# Mutating a minibinder against a mycobacterial polyketide cyclase family protein

The target is a Mycobacteriales protein of the polyketide cyclase / dehydrase and lipid transport family.

Target sequence: MGHIHRIATTTAPVAACFAYVDDYRNVPDWMFGVTRFEPVGEQSQGLGSVFDVTMQLGPKALHSRVRITEWEQDRLIVLDSIGGISSSSSWQFAPTPSGGCELSVDFDYTLPGGLLGKALAKIVEPIVGTAIAQTESTLRRRVEELSGQRG

Starting binder sequence: GLEEELEELLEELLDELLEILPYYPPNPQAFQQAVNRRVERFYRRVEEVFDNDEDEDDEFEDFEDEIDQVLIFIYLFFGFLYIATLAERLDSQ

In silico complex, binder last:
């Protein structure tokens, strides 16, 4: 059982941030590796919506399916996996004092119990928090350096 | 053993991906291509481990579904590392 928590802030107001994330058509534009994120059936928004997800990995397309299991306008979207790796991502939106939005995500997962799942657990779970902190600090610094806007 | 070899391959993949993550926001197409090459090599190396294993019951094709699930997790893990990218996109609206 593992857990990842991340926070970021933006100057865009909560309603705009929520609307952007809640629109399934935007997901391939911002979620790494996703090439398709399309509703299953007629419902495409809100509690109970189901989506087919395609992630392209070289010549191989990986497929999964997710369901919105919690949904609150301008506050919360929870996506749970259906089959495969057990996972849940909770996307949370809160106003900042300056009129922007604090986005946070909680990602909960249980790796499969097979040989690769056990191997991955040995490598990932002990270092998840350290890897996240190091990667975020390094990435933010390099983005600032390349943009020149802060440096 | 088999488990130890798979652990080494997974650790190498994760280390390689972590090394290239800083290049993602400036050049997302080149980043995606670099990820694809490393994952393709990972699949081949795992297949080689199964081909060299003494246990005839260990077939790569029977195992491929587990590999797919692990890679979906790795993609999601790296996706959550990039929440700052989402925040920047929202700022530019």
């Amino acid at each position: 059982m593992g857990h990842i928590h991340r926070i970021a802030t933006t100057t865009a107001p909560v309603a705009a941030c929520f609307a952007y994330v809640d629109d399934y058509r935007n997901v391939p534009d911002w979620m790494f590796g996703v090439t398709r994120f399309e509703p299953v059936g007629e419902q495409s928004q809100g509690l109970g919506s189901v989506f087919d997800v395609t992630m392209q990995l070289g010549p191989k397309a990986l497929h999964s399916r997710v369901r919105i299991t919690e949904w609150e306008q301008d506050r919360l979207i929870v996506l749970d996996s259906i089959g495969g790796i057990s996972s849940s991502s909770s996307w949370q939106f809160a106003p900042t004092p300056s009129g922007g939005c604090e986005l946070s995500v909680d990602f909960d997962y249980t790796l499969p119990g097979g040989l690769l799942g056990k191997a991955l657990a040995k490598i990932v779970e002990p270092i998840v928090g350290t890897a996240i902190a190091q990667t975020e600090s390094t990435l933010r610094r390099r983005v600032e350096e390349l943009s020149g806007q802060r440096g | 053993g088999l488990e130890e070899e798979l652990e080494e391959l997974l650790e190498e993949l994760l280390d390689e991906l972590l090394e290239i993550l800083p290049y993602y926001p400036p050049n997302p197409q080149a980043f995606q291509q670099a990820v694809n090459r490393r994952v393709e090599r990972f699949y081949r190396r795992v297949e080689e481990v199964f081909d060299n294993d003494e246990d005839e019951d260990d077939e790569f094709e029977d195992f491929e579904d587990e590999i797919d699930q692990v890679l979906i997790f790795i993609y999601l893990f790296f996706g959550f590392l990039y929440i700052a990218t989402l925040a920047e996109r929202l700022d530019s609206q």

Every structure and every effect on binding described here is predicted by computation, not measured.

## Trial 1

What happens if Tyr23, in the binder's first helix, becomes Met? Predicted binding stays about the same. Neither side chain keeps steady contact with the target, so there is probably little to gain or lose. Tyr23 stays.

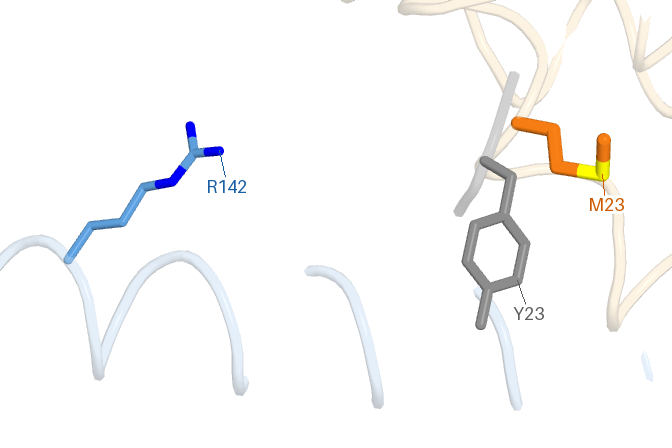
Tyr23 to Met with target Arg142, showing the old side chain in gray, the new one in orange and the target in blue. Only one of the repeated predictions is pictured each time, with dashes for its possible hydrogen bonds; the discussion ignores those that don't recur across predictions.

## Trial 2

What about Glu88 to Arg with Leu90 to Ala, both in the third helix? The pair is predicted to impair binding and is dropped. The binder can no longer be placed reliably on the target.

Glu88 has no steady partner, whereas Leu90 nestles against target Thr10, Cys17, Tyr20 and Leu103. Alanine would plausibly leave that largely nonpolar site underfilled, although the charge reversal may contribute too.

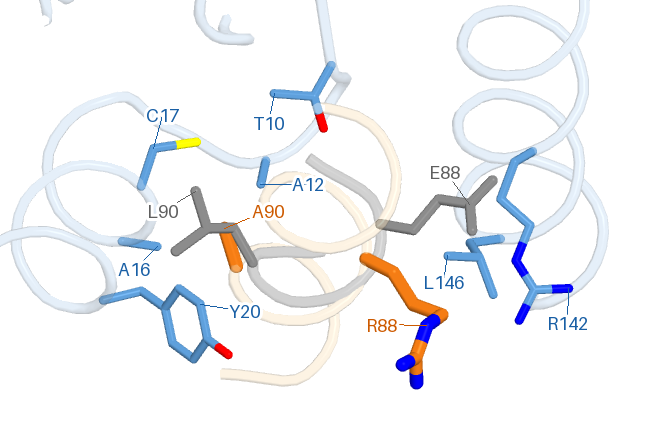
Glu88 to Arg and Leu90 to Ala, with target Thr10, Cys17, Tyr20 and Arg142.

## Trial 3

Does lengthening an acid in the third helix, Asp68 to Glu, matter? Modelled binding hardly moves. Both acids form a salt bridge with target Lys60 and touch target Leu62, suggesting that the flexible lysine accommodates either length. Asp68 remains.

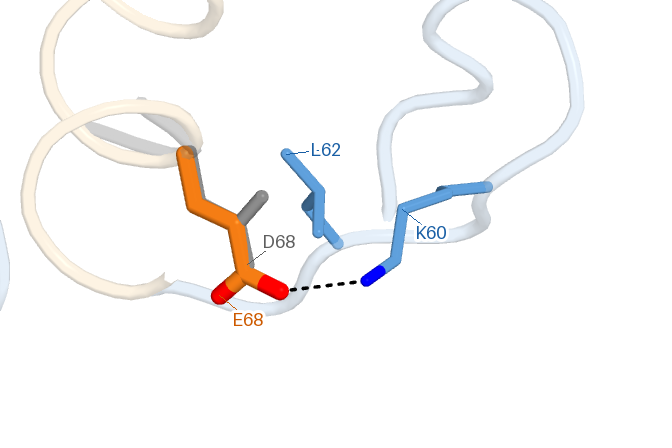
Asp68 to Glu, with target Lys60 and Leu62.

## Trial 4

How does the neighbouring mutation, Ile67 to Met, fare? It is predicted to leave binding much as it is, and is not kept. Methionine takes over isoleucine's contact with target Leu116, which apparently accepts either greasy side chain.

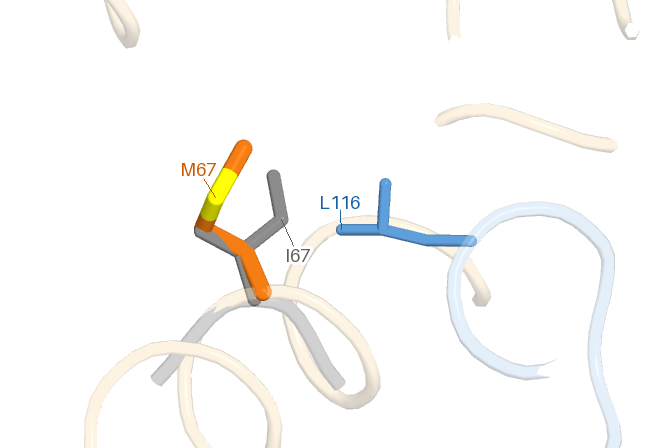
Ile67 to Met, with target Leu116.

## Trial 5

What follows from removing a ring in the second helix, Phe31 to Ala? Binding is predicted to be essentially unchanged. The ring rests against target Phe32 and alanine loses that contact, so it seems dispensable, perhaps because binder Val35, Tyr75 and Phe78 also meet that residue. Phe31 stays.

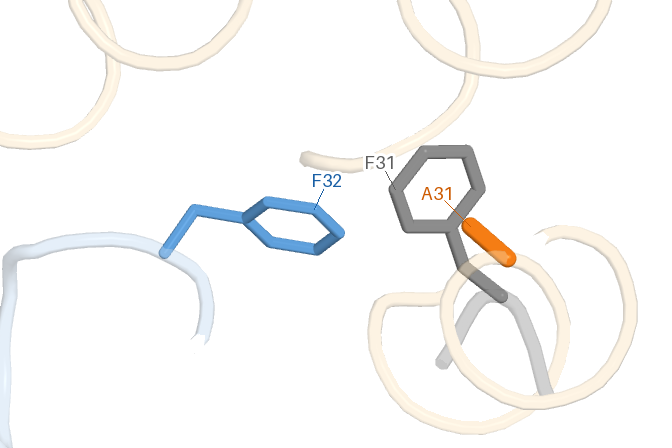
Phe31 to Ala, with target Phe32.

## Trial 6

And Arg89 to Leu, near the end of the third helix? The predicted effect is neutral, and the mutation is set aside. Arginine lies against target Tyr20 and hydrogen bonds to the backbone of target Asp29, while leucine only grazes target Trp30. That hydrogen bond may be worth little because water can replace it.

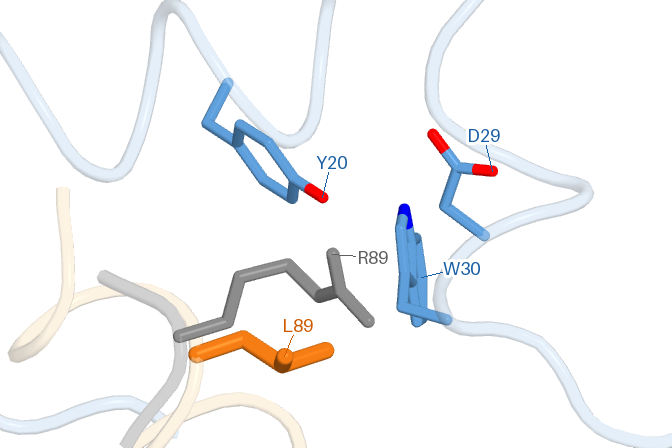
Arg89 to Leu, with target Tyr20, Asp29 and Trp30.

## Trial 7

What if Pro26 to Val, in the loop after the first helix, accompanies Phe77 to Gln in the third? Computed binding is about level, and neither is adopted.

Valine just brushes target Arg142, where proline has no steady contact. Glutamine retains phenylalanine's contacts with target Ile4 and Val128 and adds Ile132, so its carbon stem may partly stand in for the ring.

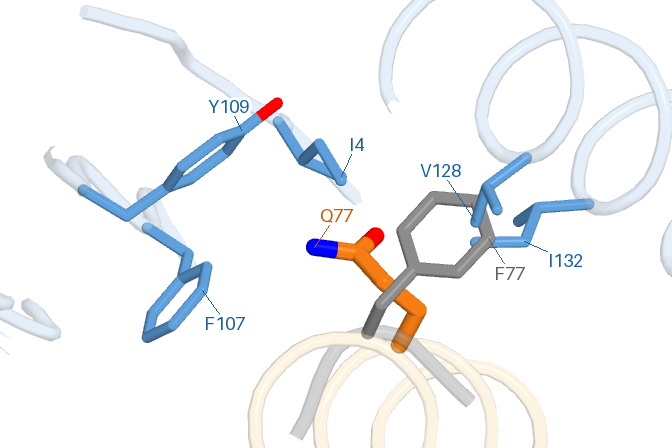
Phe77 to Gln, with target Ile4, Val128 and Ile132.

## Trial 8

How does Arg89 to Leu behave alongside Tyr23 to Asp? Together they make no appreciable difference to predicted binding. Asp23 comes only marginally within reach of target Arg142 and forms no salt bridge, while Leu89 gives up arginine's contacts with target Tyr20 and Asp29. The starting sequence is still the best design so far.

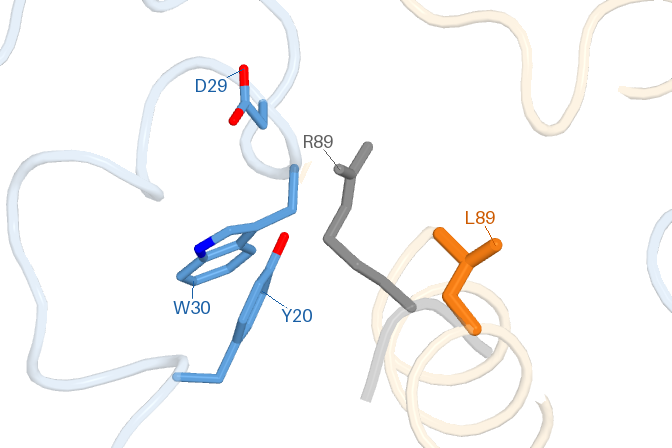
Arg89 to Leu, with target Tyr20, Asp29 and Trp30.

## Trial 9

What do Val70 to Leu and Ile83 to Lys do to the third helix? They are predicted to impair binding, leave the bound arrangement uncertain, and are discarded.

Val70 touches target Leu116 and Leu120, and Ile83 sits on the target's strands at Arg6, Ala8, Leu103, Ser104 and Val105. Burying a positive charge there, near an arginine, is a likely cost, but crowding by the larger Leu70 cannot be excluded.

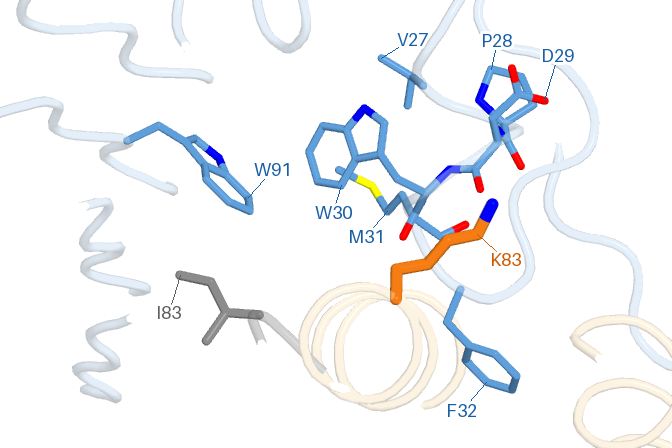
Ile83 to Lys, overlaid on the earlier design's pose, with target Trp30, Met31, Phe32 and Trp91.

## Trial 10

In the same helix, what comes of Leu81 to Val with Leu90 to Lys? This combination is predicted to impair binding and is not carried forward. No dependable complex emerges.

Leu81 touches target Ile132 and makes a backbone hydrogen bond to target Arg6. Valine is shorter and less suited to helices, while Lys90 brings charge to the site around target Cys17 and Tyr20. Either could be responsible.

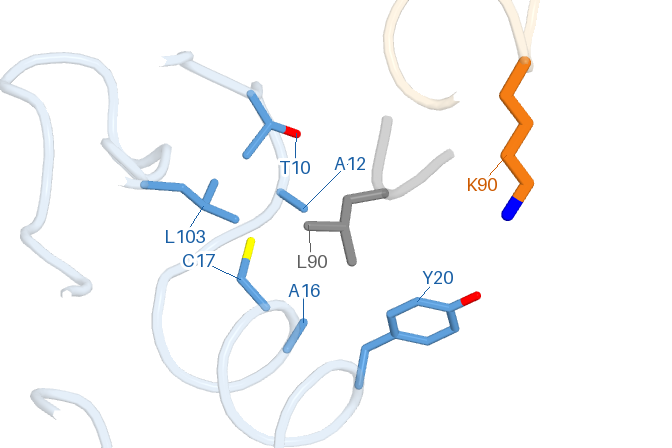
Leu90 to Lys, overlaid on the earlier design's pose, with target Thr10, Cys17, Tyr20 and Leu103.

## Trial 11

What about Pro26 to Asn in the loop, with Ile72 to Phe in the third helix? The pair is predicted to improve binding and gives the best design so far.

Neither residue at position 26 has a steady target contact in this comparison. Ile72 touches target Met55 and Leu62, whereas phenylalanine reaches Met55, Ile85 and Ser87. The broader ring may fill this space better, though replacing proline could also help by freeing the loop.

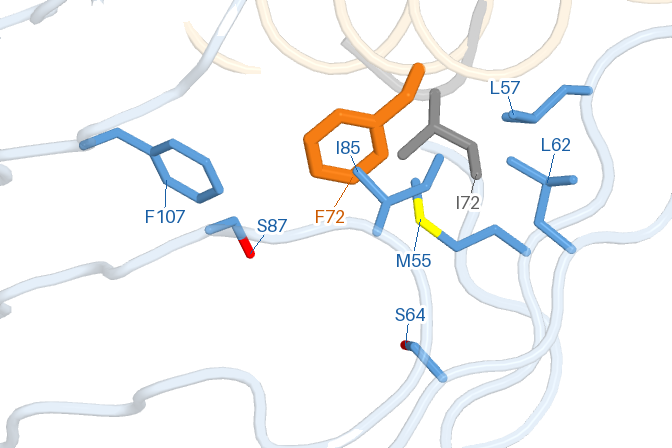
Ile72 to Phe, with target Met55, Leu62, Ile85 and Ser87.

## Trial 12

Does swapping isomers, Leu90 to Ile, make a difference? It is predicted to improve binding, and joins the best design so far.

Both side chains meet target Thr10, Cys17 and Tyr20, so their partners do not explain the gain. The different branching may seat the helix better: binder Leu81 now reaches target Ile132, and binder Asp91 settles against target Thr11 while losing a hydrogen bond to Thr10.

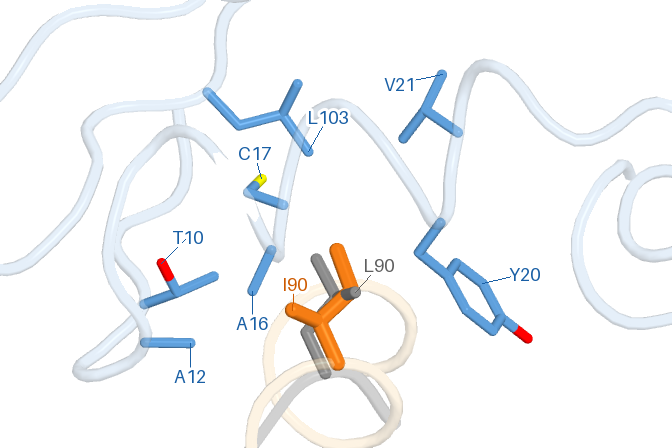
Leu90 to Ile, with target Thr10, Cys17 and Tyr20.

## Trial 13

What results from Asp68 to Ile and Phe72 to His, a helical turn apart? Predicted binding holds roughly steady, and neither mutation is kept.

Ile68 still touches target Lys60 but cannot form the salt bridge. His72 retains target Met55 and Ile85, trading Ser87 and Phe107 for Leu62. Another flat ring may serve here and the salt bridge may be optional, unless opposing effects cancel.

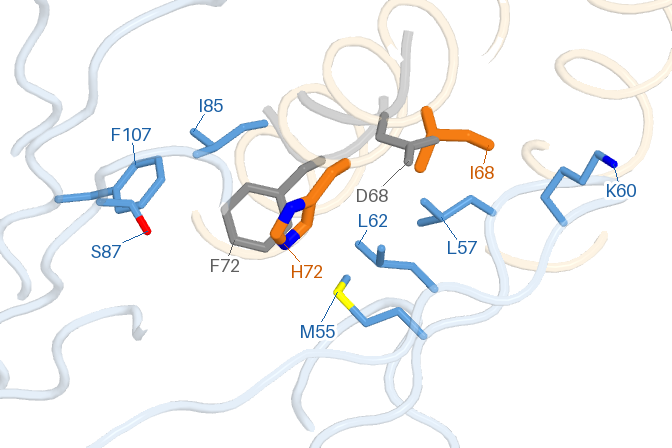
Asp68 to Ile and Phe72 to His, with target Met55, Lys60, Leu62 and Ile85.

## Trial 14

What if two acids in the first helix are shortened, Glu3 to Asp and Glu7 to Asp? The change is predicted to impair binding, so both glutamates remain.

Position 3 touches target Leu115 either way. Glu7 lies against target Ala119 and forms a salt bridge with target Lys122, but aspartate only skims them. Lost reach is a plausible cause, as is aspartate's weaker tendency to form helices.

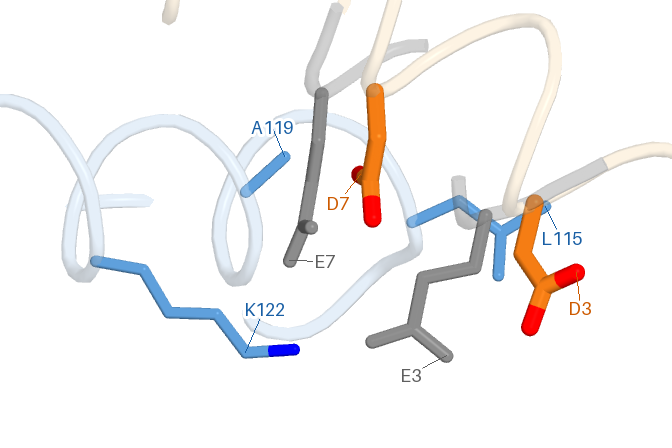
Glu3 to Asp and Glu7 to Asp, with target Leu115, Ala119 and Lys122.

## Trial 15

How do Gln69 to Ala and Leu76 to Gln fare in the third helix? They are predicted to improve binding, and both enter the best design so far.

The local contacts offer no explanation: position 69 still meets target Ile85 and Pro112, and position 76 target Phe107. Farther away, binder Leu14 gains target Ile127 and binder Leu18 gains target Thr130, suggesting a subtle repositioning. Neither mutation can be credited alone.

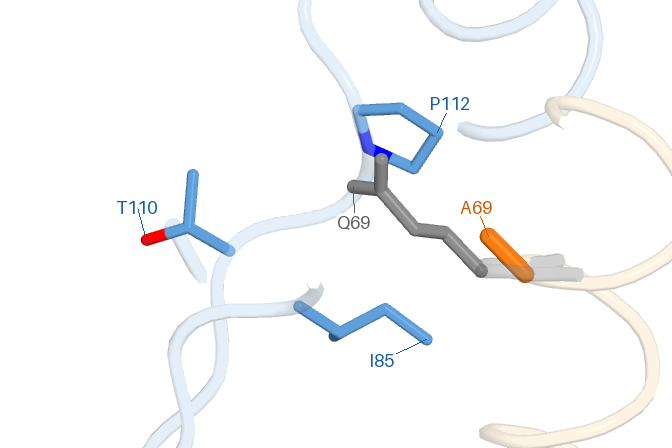
Gln69 to Ala, with target Ile85, Thr110 and Pro112.

## Trial 16

What does Glu40 to Thr do in the second helix? Binding is predicted to stay about the same, and Glu40 is retained. Both residues lean against target Pro59, a contact that apparently needs no charge.

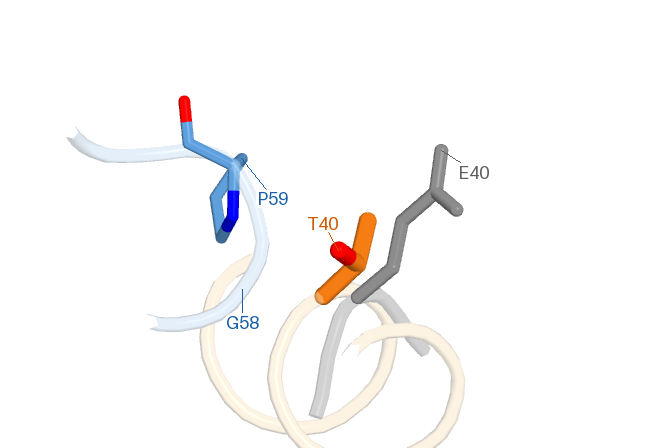
Glu40 to Thr, with target Gly58 and Pro59.

## What this target wants

The best design overall carries Pro26 to Asn, Gln69 to Ala, Ile72 to Phe, Leu76 to Gln and Leu90 to Ile. It is predicted to bind far better than the start, and its interface is modelled with confidence. In this complex, binder Asn26 hydrogen bonds to target Arg142.

Final binder sequence: GLEEELEELLEELLDELLEILPYYPNNPQAFQQAVNRRVERFYRRVEEVFDNDEDEDDEFEDFEDEIDAVLFFIYQFFGFLYIATLAERIDSQ

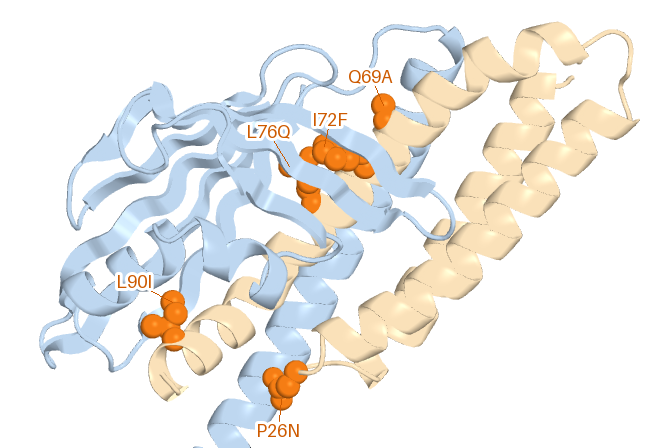
The whole final complex, with the target pale blue, the binder pale orange and side chains that differ from the start as orange spheres.

The predictions favor an interface carried by a largely hydrophobic third helix. Its Phe73, Phe77, Phe80, Ile83 and Leu86 lie against the target's strands and adjoining helices, while leucines of the binder's first helix cover the target from Leu116 to Ala131.

The clearest preference is at binder position 90, where isoleucine outdoes leucine beside target Cys17 and Tyr20. Paired mutations suggest, less firmly, a ring at 72, a nonpolar side chain at 83, glutamate's length at 7, and Ala69 together with Gln76. Binder positions 23, 31, 40, 67, 68 and 89 tolerate the replacements tried, and even 77 accepts glutamine in the pair tested.

The predictions argue against alanine or lysine at 90, lysine at 83, and shorter acids at 3 and 7, although each of these is seen only alongside another mutation.